A phenylalanine stands out in the loop that follows a helix near the C-terminus of this target, a MobA-like NTP transferase domain-containing protein from a Thermoprotei archaeon.

Target sequence: MYSLIVLAGGFSKRLSNVFKPLVRLKNKPLIEILLSNLNELFKEIIIVVKYYEQKKAIEKTLHYKTNITYVLDDKLFEDGPLVAMYSGAKKAHYHKLFITASDYPFLSAYVVKKLLEKLSDYEAVVPIWPNGYIEPLAASYKKMPLIKYSYEALMKGERRVRAPLNYMKTYYVNVYELTYTPEIVFHNINTEKDLMLAEKIIEKFSVGSSPNHPS

Starting nanobody: QVQLQESGGGLVQAGGSLRLSCAASGGSSSLNNMGWFRQAPGKEREFVAASIKLFDLTYYADSVRGRFTISRDNAKNTVYLEMNSLKPEDTAVYYCAATRFFSLPVGEPEEYSFWGQGTQVTVSS

Predicted starting complex, target first:
Amino acid sequence: MYSLIVLAGGFSKRLSNVFKPLVRLKNKPLIEILLSNLNELFKEIIIVVKYYEQKKAIEKTLHYKTNITYVLDDKLFEDGPLVAMYSGAKKAHYHKLFITASDYPFLSAYVVKKLLEKLSDYEAVVPIWPNGYIEPLAASYKKMPLIKYSYEALMKGERRVRAPLNYMKTYYVNVYELTYTPEIVFHNINTEKDLMLAEKIIEKFSVGSSPNHPS
Amino acid sequence: QVQLQESGGGLVQAGGSLRLSCAASGGSSSLNNMGWFRQAPGKEREFVAASIKLFDLTYYADSVRGRFTISRDNAKNTVYLEMNSLKPEDTAVYYCAATRFFSLPVGEPEEYSFWGQGTQVTVSS
Repeated sequence: MYSLIVLAGGFSKRLSNVFKPLVRLKNKPLIEILLSNLNELFKEIIIVVKYYEQKKAIEKTLHYKTNITYVLDDKLFEDGPLVAMYSGAKKAHYHKLFITASDYPFLSAYVVKKLLEKLSDYEAVVPIWPNGYIEPLAASYKKMPLIKYSYEALMKGERRVRAPLNYMKTYYVNVYELTYTPEIVFHNINTEKDLMLAEKIIEKFSVGSSPNHPS
Repeated sequence: QVQLQESGGGLVQAGGSLRLSCAASGGSSSLNNMGWFRQAPGKEREFVAASIKLFDLTYYADSVRGRFTISRDNAKNTVYLEMNSLKPEDTAVYYCAATRFFSLPVGEPEEYSFWGQGTQVTVSS
């Protein structure tokens, strides 16, 4: 049994300071797309927000979804993605977690399941690119080690999600071991250019572009 | 458990047409991605076409684009493949595949949770 934790408290200044989970891609909110990818893989879905108003906005959009728990960031710590991870992990009921954000509209259930299955021997399983870049917000974690090392990092003033990974038994899995098309699956949306590219990716399927083994 | 049943296969002369159907039964949740793969003797299974419920998308392998049309009837949980201008190279067992999840790597068989038993299509010259 798995818990999904979605970090949803961010505004993107590079997207004209909008509430990112509700940014629309082909007229659907990013968080709705992400949950369409993943929701039936998980018994529990936790959405972490900074403010009550963010919860209400997402709730209005997702009113037809069940099994969603909303969590506010722990107020003892400074704002940032690490406190959101920690706060969500504390509320999770299952030992194995997948942690992501609405920035990844194209994550597939198959890739997520592979990351969760590799967790047996590790405390974290994190995708890594050949150039060394990692995807800690598209990764699987064991709950108790994550809570421990996130808390210790937060007490030291850390705000970055990669900070606890230095102390966890982490397996870094090459993105090409997970999928033939990691550039699609791990595409994230931070800028208007990223959003435009995401729309073009979707349009290529409509006009008959090959999604498999691009030539 | 979702079960997929293909129908509509058979023997046809080159240049002819066939319509395949795949009915899903025993389902609990809506199917998002439904599609077709094919496997010729001695070859690997290859992607043919997919219909994605989210965004109402369709996708085709380059080898069939312009000749094949995928469509679906969500009320009947059924997907169709209209195959026109058939060539001997289209001869294969055609498999229906489906998953409840939205996934853009539609050509990767691992992205599909459910598979039919297949229906034979034979195109004679």

Every structure and binding effect here, however plausible, is computed rather than measured. Numbering is sequential along each chain, not by an antibody scheme, and substitutions are always in the binder. The baseline is the best design so far.

Trial 1 substitutes L to I at position 57 in CDR2, and the predicted outcome against the starting design is a gain. The start has no reliable placement on the target, while the variant docks with I57 just grazing target I202. So light a contact hardly explains the gain. I57 is kept.

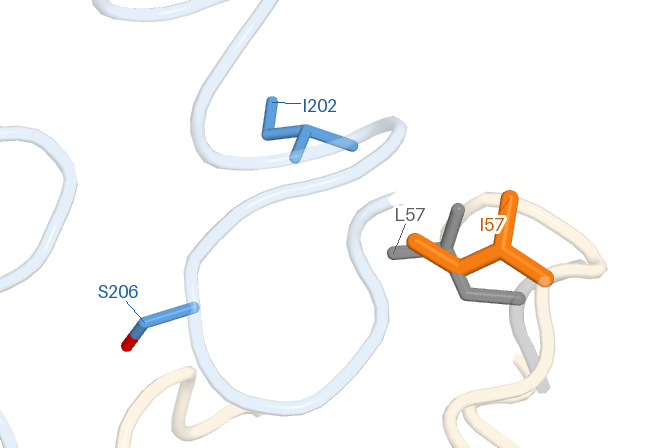
L to I at position 57 near target I202 and S206, with the old side chain gray, the new one orange and target residues blue. The close-ups each come from a single predicted structure, whose polar contacts are dashed; the discussion ignores those that don't recur across predictions.

Trial 2 concerns L to F at position 54 in CDR2, and modelled binding holds about level. The ring lies against target K28, I33 and S36, just as leucine does, while binder F102 loses its packing on S36. The baseline keeps L54.

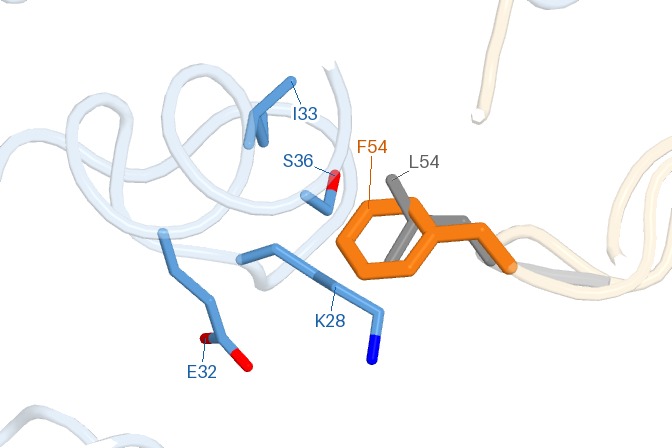
L to F at position 54, with target K28, E32, I33 and S36.

If CDR3 takes F to M at position 102, P to I at position 105 and E to W at position 110, as in trial 3, it is expected to bind more strongly. M102 keeps the backbone hydrogen bond to target S36 but gives up target I33 and F106. Where proline only brushes target T181 and V185, I105 rests on I184 and V185, a good hydrophobic match. W110 adds target Y180 to the existing contact with target Y110. All three carry forward, their contributions unresolved.

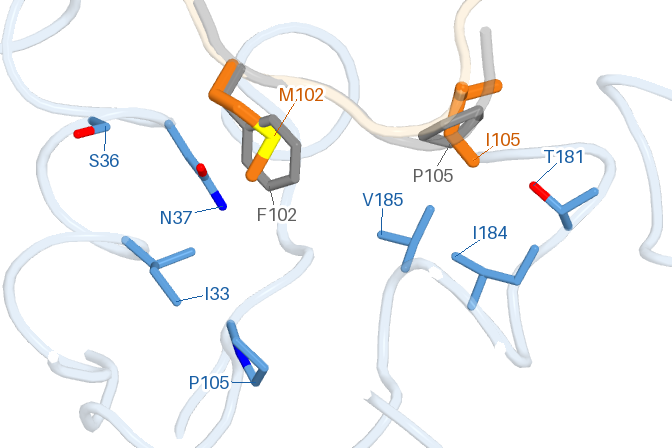
F to M at position 102 and P to I at position 105, with target S36, N37, I184 and V185.

Trial 4, F to L at position 55 in CDR2: predicted binding deteriorates versus the baseline. Phenylalanine spans target K26, I33 and I202, whereas leucine reaches only I33. The larger ring probably serves to bridge the two helices bearing those isoleucines. F55 stays.

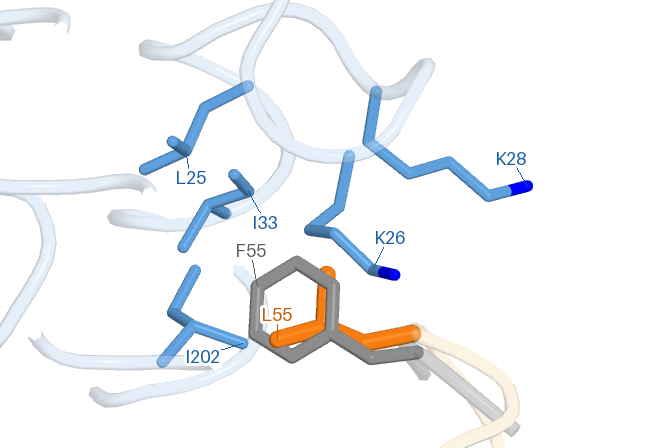
F to L at position 55, with target K26, I33 and I202.

Trial 5 repeats L to F at position 54, and against the present baseline the computed outcome is a gain. The ring now covers target E32 as well as K28, I33 and S36, although binder Y59 slips off target S206. Broader coverage of the helix may be the benefit, and it appears to depend on the CDR3 substitutions made since trial 2. F54 is adopted.

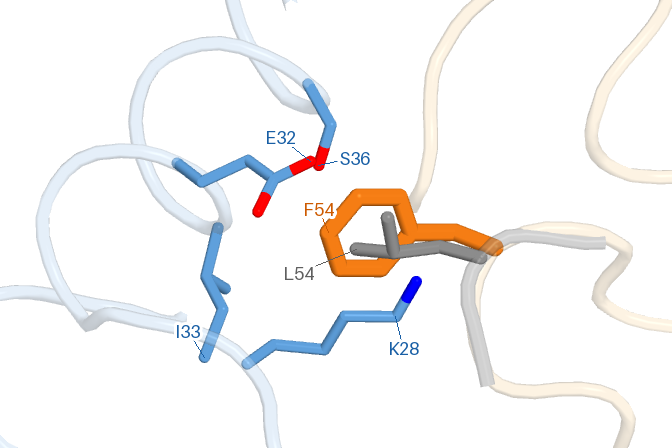
L to F at position 54, beside target K28, E32, I33 and S36.

Trial 6 combines S to K at position 29 in CDR1 with F to A at position 101 and W to R at position 110 in CDR3, and predicted binding improves. Neither residue at position 29 makes a lasting contact. F101 presses on target N37, E40, L41 and A109, while alanine only skims S36, N37 and A109. R110 gives up target Y180 but hydrogen-bonds to target Y110, despite the like charge of target K114 nearby.

The pose shifts, bringing binder Y59, R65 and E111 onto target S206, G208 and Y110 respectively, and taking binder M102 off target N37. Less bulk at position 101 may allow this reseating, but no substitution is isolated. All three are kept.

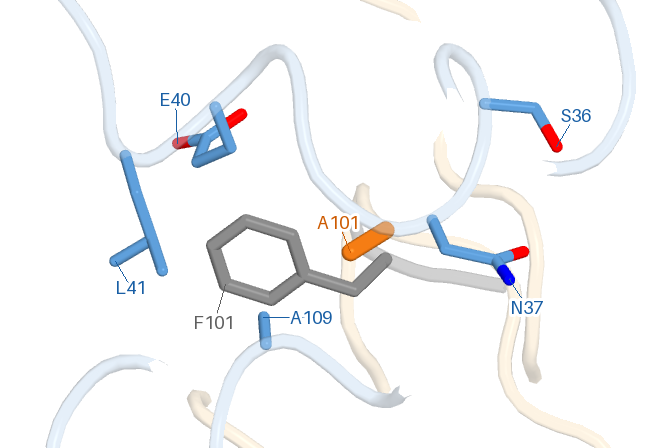
F to A at position 101, with target N37, E40, L41 and A109.

With I to L at position 57, M to F at position 102 and I to V at position 105, the trial 7 design is expected to bind far less strongly. L57 adds target I202 to its contact with S206. F102 meets target I33 and N37 but lacks the backbone bond to S36, and the shorter V105 scarcely reaches target T181 and V185, leaving I184. Binder E108 gains target Y180, while binder Y59 loses S206. Any of the three could be responsible, and none is kept.

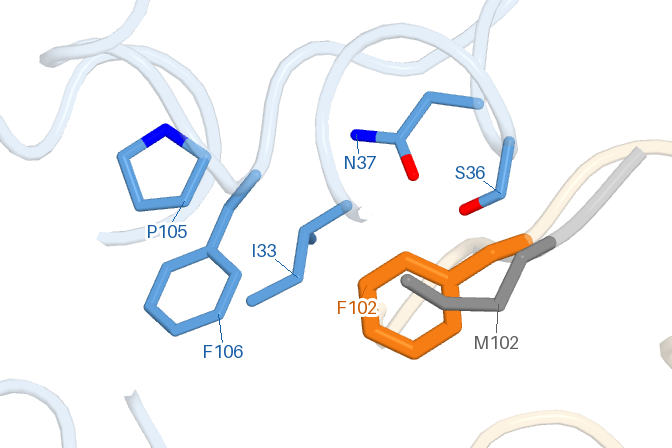
M to F at position 102, with target I33, S36 and N37.

Trial 8, F to Y at position 55 in CDR2, with R to K at position 100 and L to S at position 104 in CDR3: modelled binding deteriorates sharply. No dependable pose remains. In the baseline, F55 lies among target K26, K28, I33 and I202, R100 against target E40, and L104 against target F106 and I202. Putting hydroxyls into two largely nonpolar contacts is a plausible but unproven cause. The baseline stands.

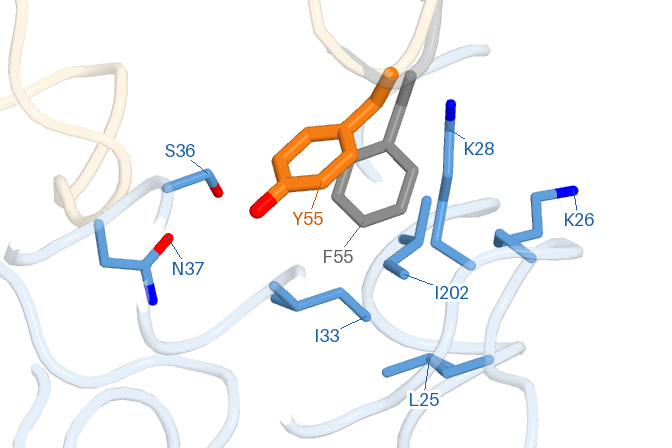
F to Y at position 55, laid onto the earlier design's pose, with target K26, K28, I33 and I202.

For Y to G at position 59 in CDR2, trial 9, the predicted outcome is a gain. Tyrosine hydrogen-bonds to the backbone of target I202 and leans on F205 and S206, while glycine merely brushes F205. The binder then shifts: its K29 forms a salt bridge with target E40 and its I57 settles on target I202 and F205, though its L104 leaves I202. Removing the ring seems to let other residues fit better. G59 joins the baseline.

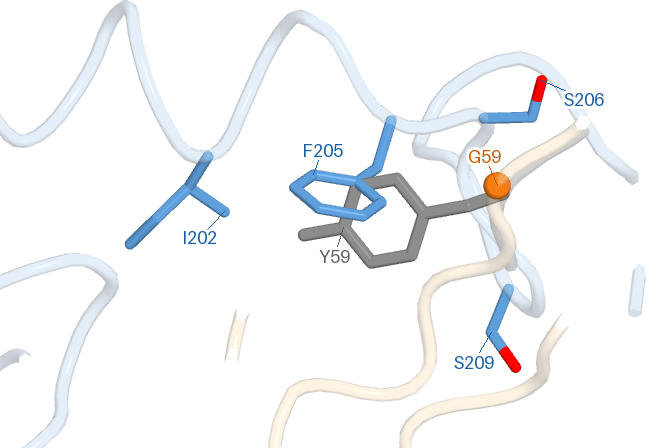
Y to G at position 59, with target I202, F205 and S206.

Trial 10 brings T to D at position 58, G to H at position 59 and R to K at position 100, and computed binding worsens greatly. D58 loses threonine's backbone hydrogen bond with target S206. H59 rests on target F205 and bonds to its backbone, and K100 still meets target E40. The pose moves, separating binder K29 from E40 and binder I57 from F205. These losses apparently outweigh histidine's new contacts, and the set is dropped.

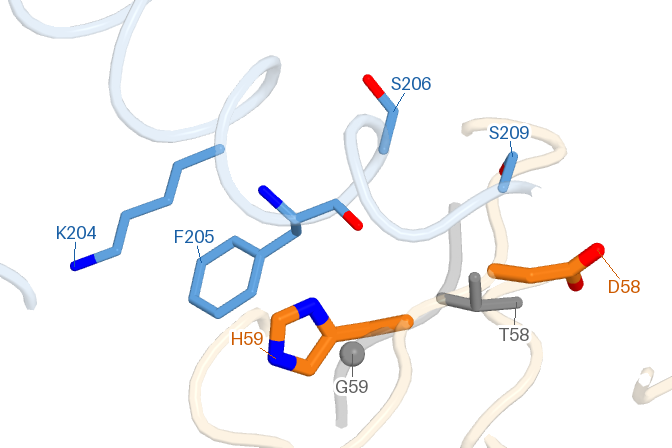
T to D at position 58 and G to H at position 59, with target F205 and S206.

Given I to L at position 52, F to L at position 54 and R to L at position 100, the trial 11 design is predicted to bind far more weakly. In the baseline these positions touch target F205, the patch from K28 to S36, and E40 respectively. The variant cannot be placed with confidence, so its contacts cannot assign blame. None is retained.

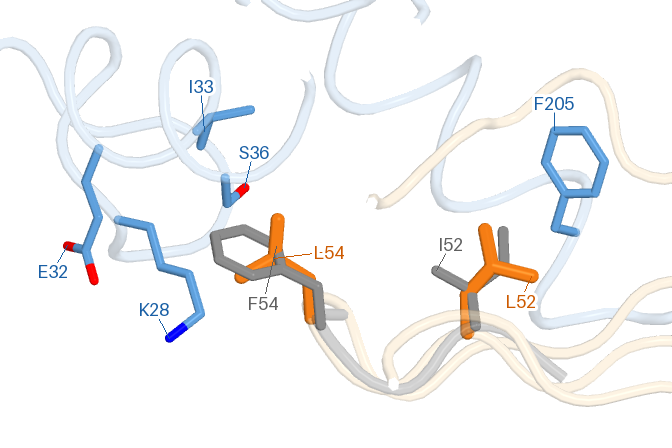
F to L at position 54 and I to L at position 52, with target K28, E32, I33, S36 and F205.

Trial 12, I to L at position 57 alone: predicted binding falls far below the baseline. Leucine keeps target F205 but trades I202 for S206. Binder L104 loses F205, while binder G107 gains a backbone hydrogen bond to target N212. Leucine does reach I202 in trial 7, so isoleucine's branched shape may matter more than any single contact. I57 stays.

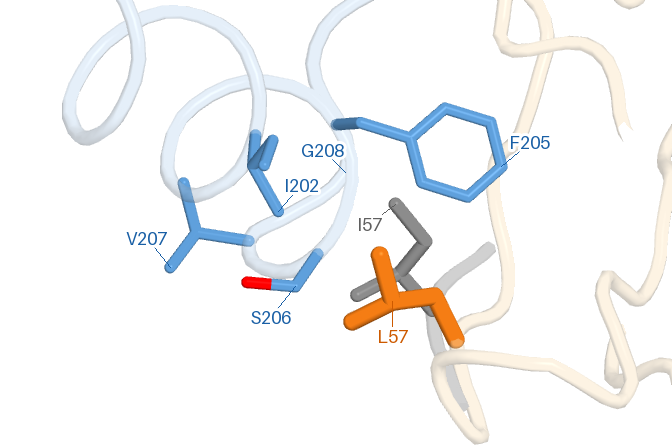
I to L at position 57, with target I202, F205 and S206.

The modelled outcome of trial 13, A to H at position 101, is a loss. Histidine presses on target N37 and A109, which alanine only skims, and binder I57 comes off target I202. Bulk here may disturb the seating of CDR2, a reading consistent with trial 6. A101 remains.

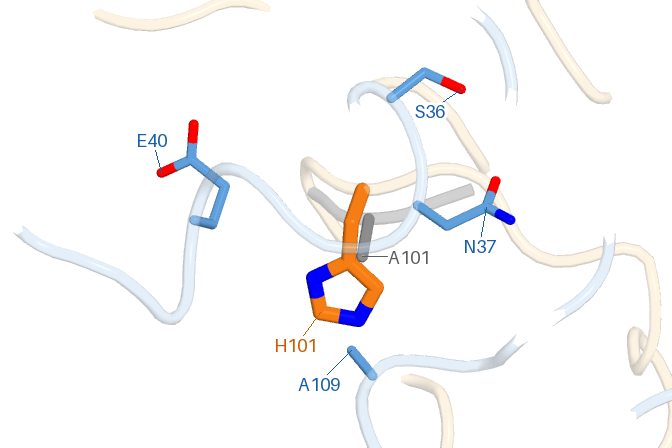
A to H at position 101, with target S36, N37, E40 and A109.

Trial 14 makes F to I at position 54, F to M at position 55 and D to N at position 56, and predicted binding worsens severely. No credible pose emerges. Both rings that cover target K28 and I33 are gone, as is D56, whose backbone bonds to target G208. Trials 4 and 5 point to the lost rings, though N56 may contribute. The baseline is unchanged.

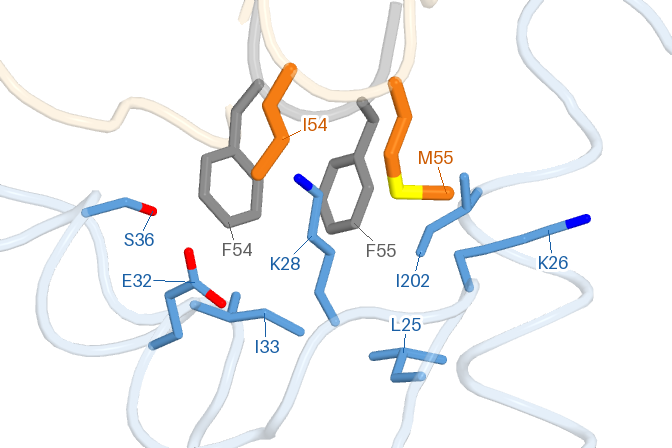
F to I at position 54 and F to M at position 55, laid onto the earlier design's pose, with target K28, I33 and I202.

With only R to K at position 100, in trial 15, the nanobody is expected to bind less strongly. Both side chains lie against target E40, but with lysine the salt bridge from binder K29 to E40 disappears, as in trial 10. Since charge is conserved, arginine's reach or flat guanidinium group probably matters. R100 is retained.

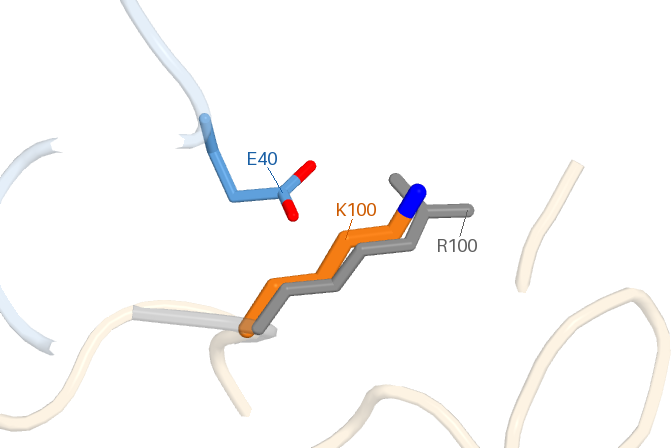
R to K at position 100, with target E40.

Trial 16, T to I at position 58 in CDR2: computed binding deteriorates versus the baseline. The backbone hydrogen bond with target S206 gives way to glancing contact with F205 and S206, as it does with aspartate. Threonine's small, polar side chain may help align the main chain for that bond. T58 stays.

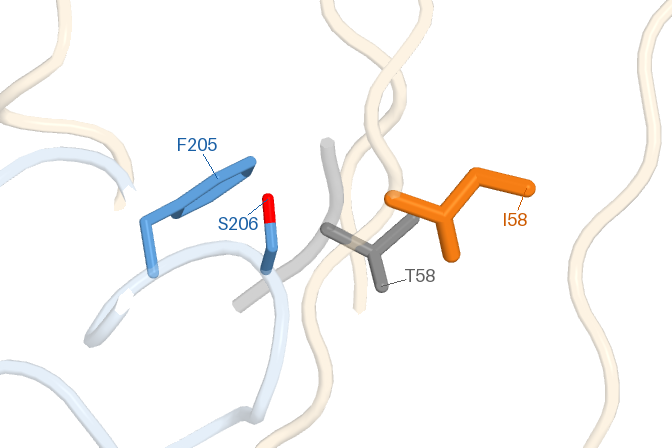
T to I at position 58, with target F205 and S206.

The best design is that of trial 9, which has a confidently modelled interface and is predicted to bind far better than the start. Its substituted residues are K29, F54, I57, G59, A101, M102, I105 and R110.

Final sequence: QVQLQESGGGLVQAGGSLRLSCAASGGSKSLNNMGWFRQAPGKEREFVAASIKFFDITGYADSVRGRFTISRDNAKNTVYLEMNSLKPEDTAVYYCAATRAMSLIVGEPREYSFWGQGTQVTVSS

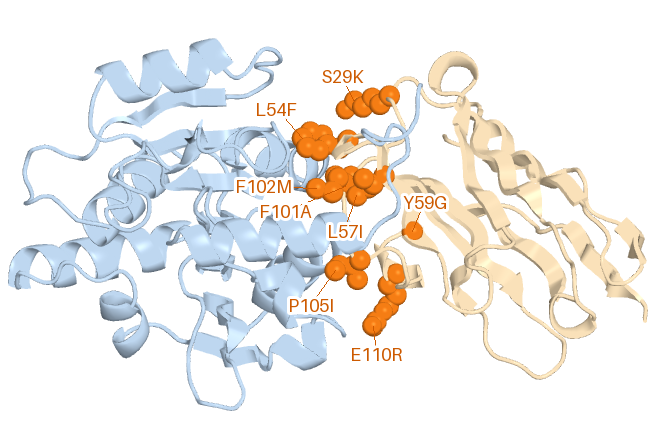
The final complex, with the target pale blue, the binder pale orange and side chains that differ from the start as orange spheres.

The predictions favor a hydrophobic CDR2: phenylalanines at binder positions 54 and 55 over target K28 and I33, and isoleucine at 57 against target I202 and F205. They also favor threonine at 58 for backbone pairing with target S206, arginine at 100 by target E40, and very small residues at 59 and 101.

Other contacts are never tested alone. Binder I52, L104 and V106 gather around target F205, and binder I105 covers target I184 and V185. Binder D56 and M102 make backbone bonds to target G208 and S36, while binder K29, R110 and E111 supply polar links to target E40, Y110 and S108.

The predictions argue against aliphatic replacements for the two rings, bulk at 59 or 101, and isoleucine at 58. Even leucine at 57 and lysine at 100, conservative as they look, cost predicted binding.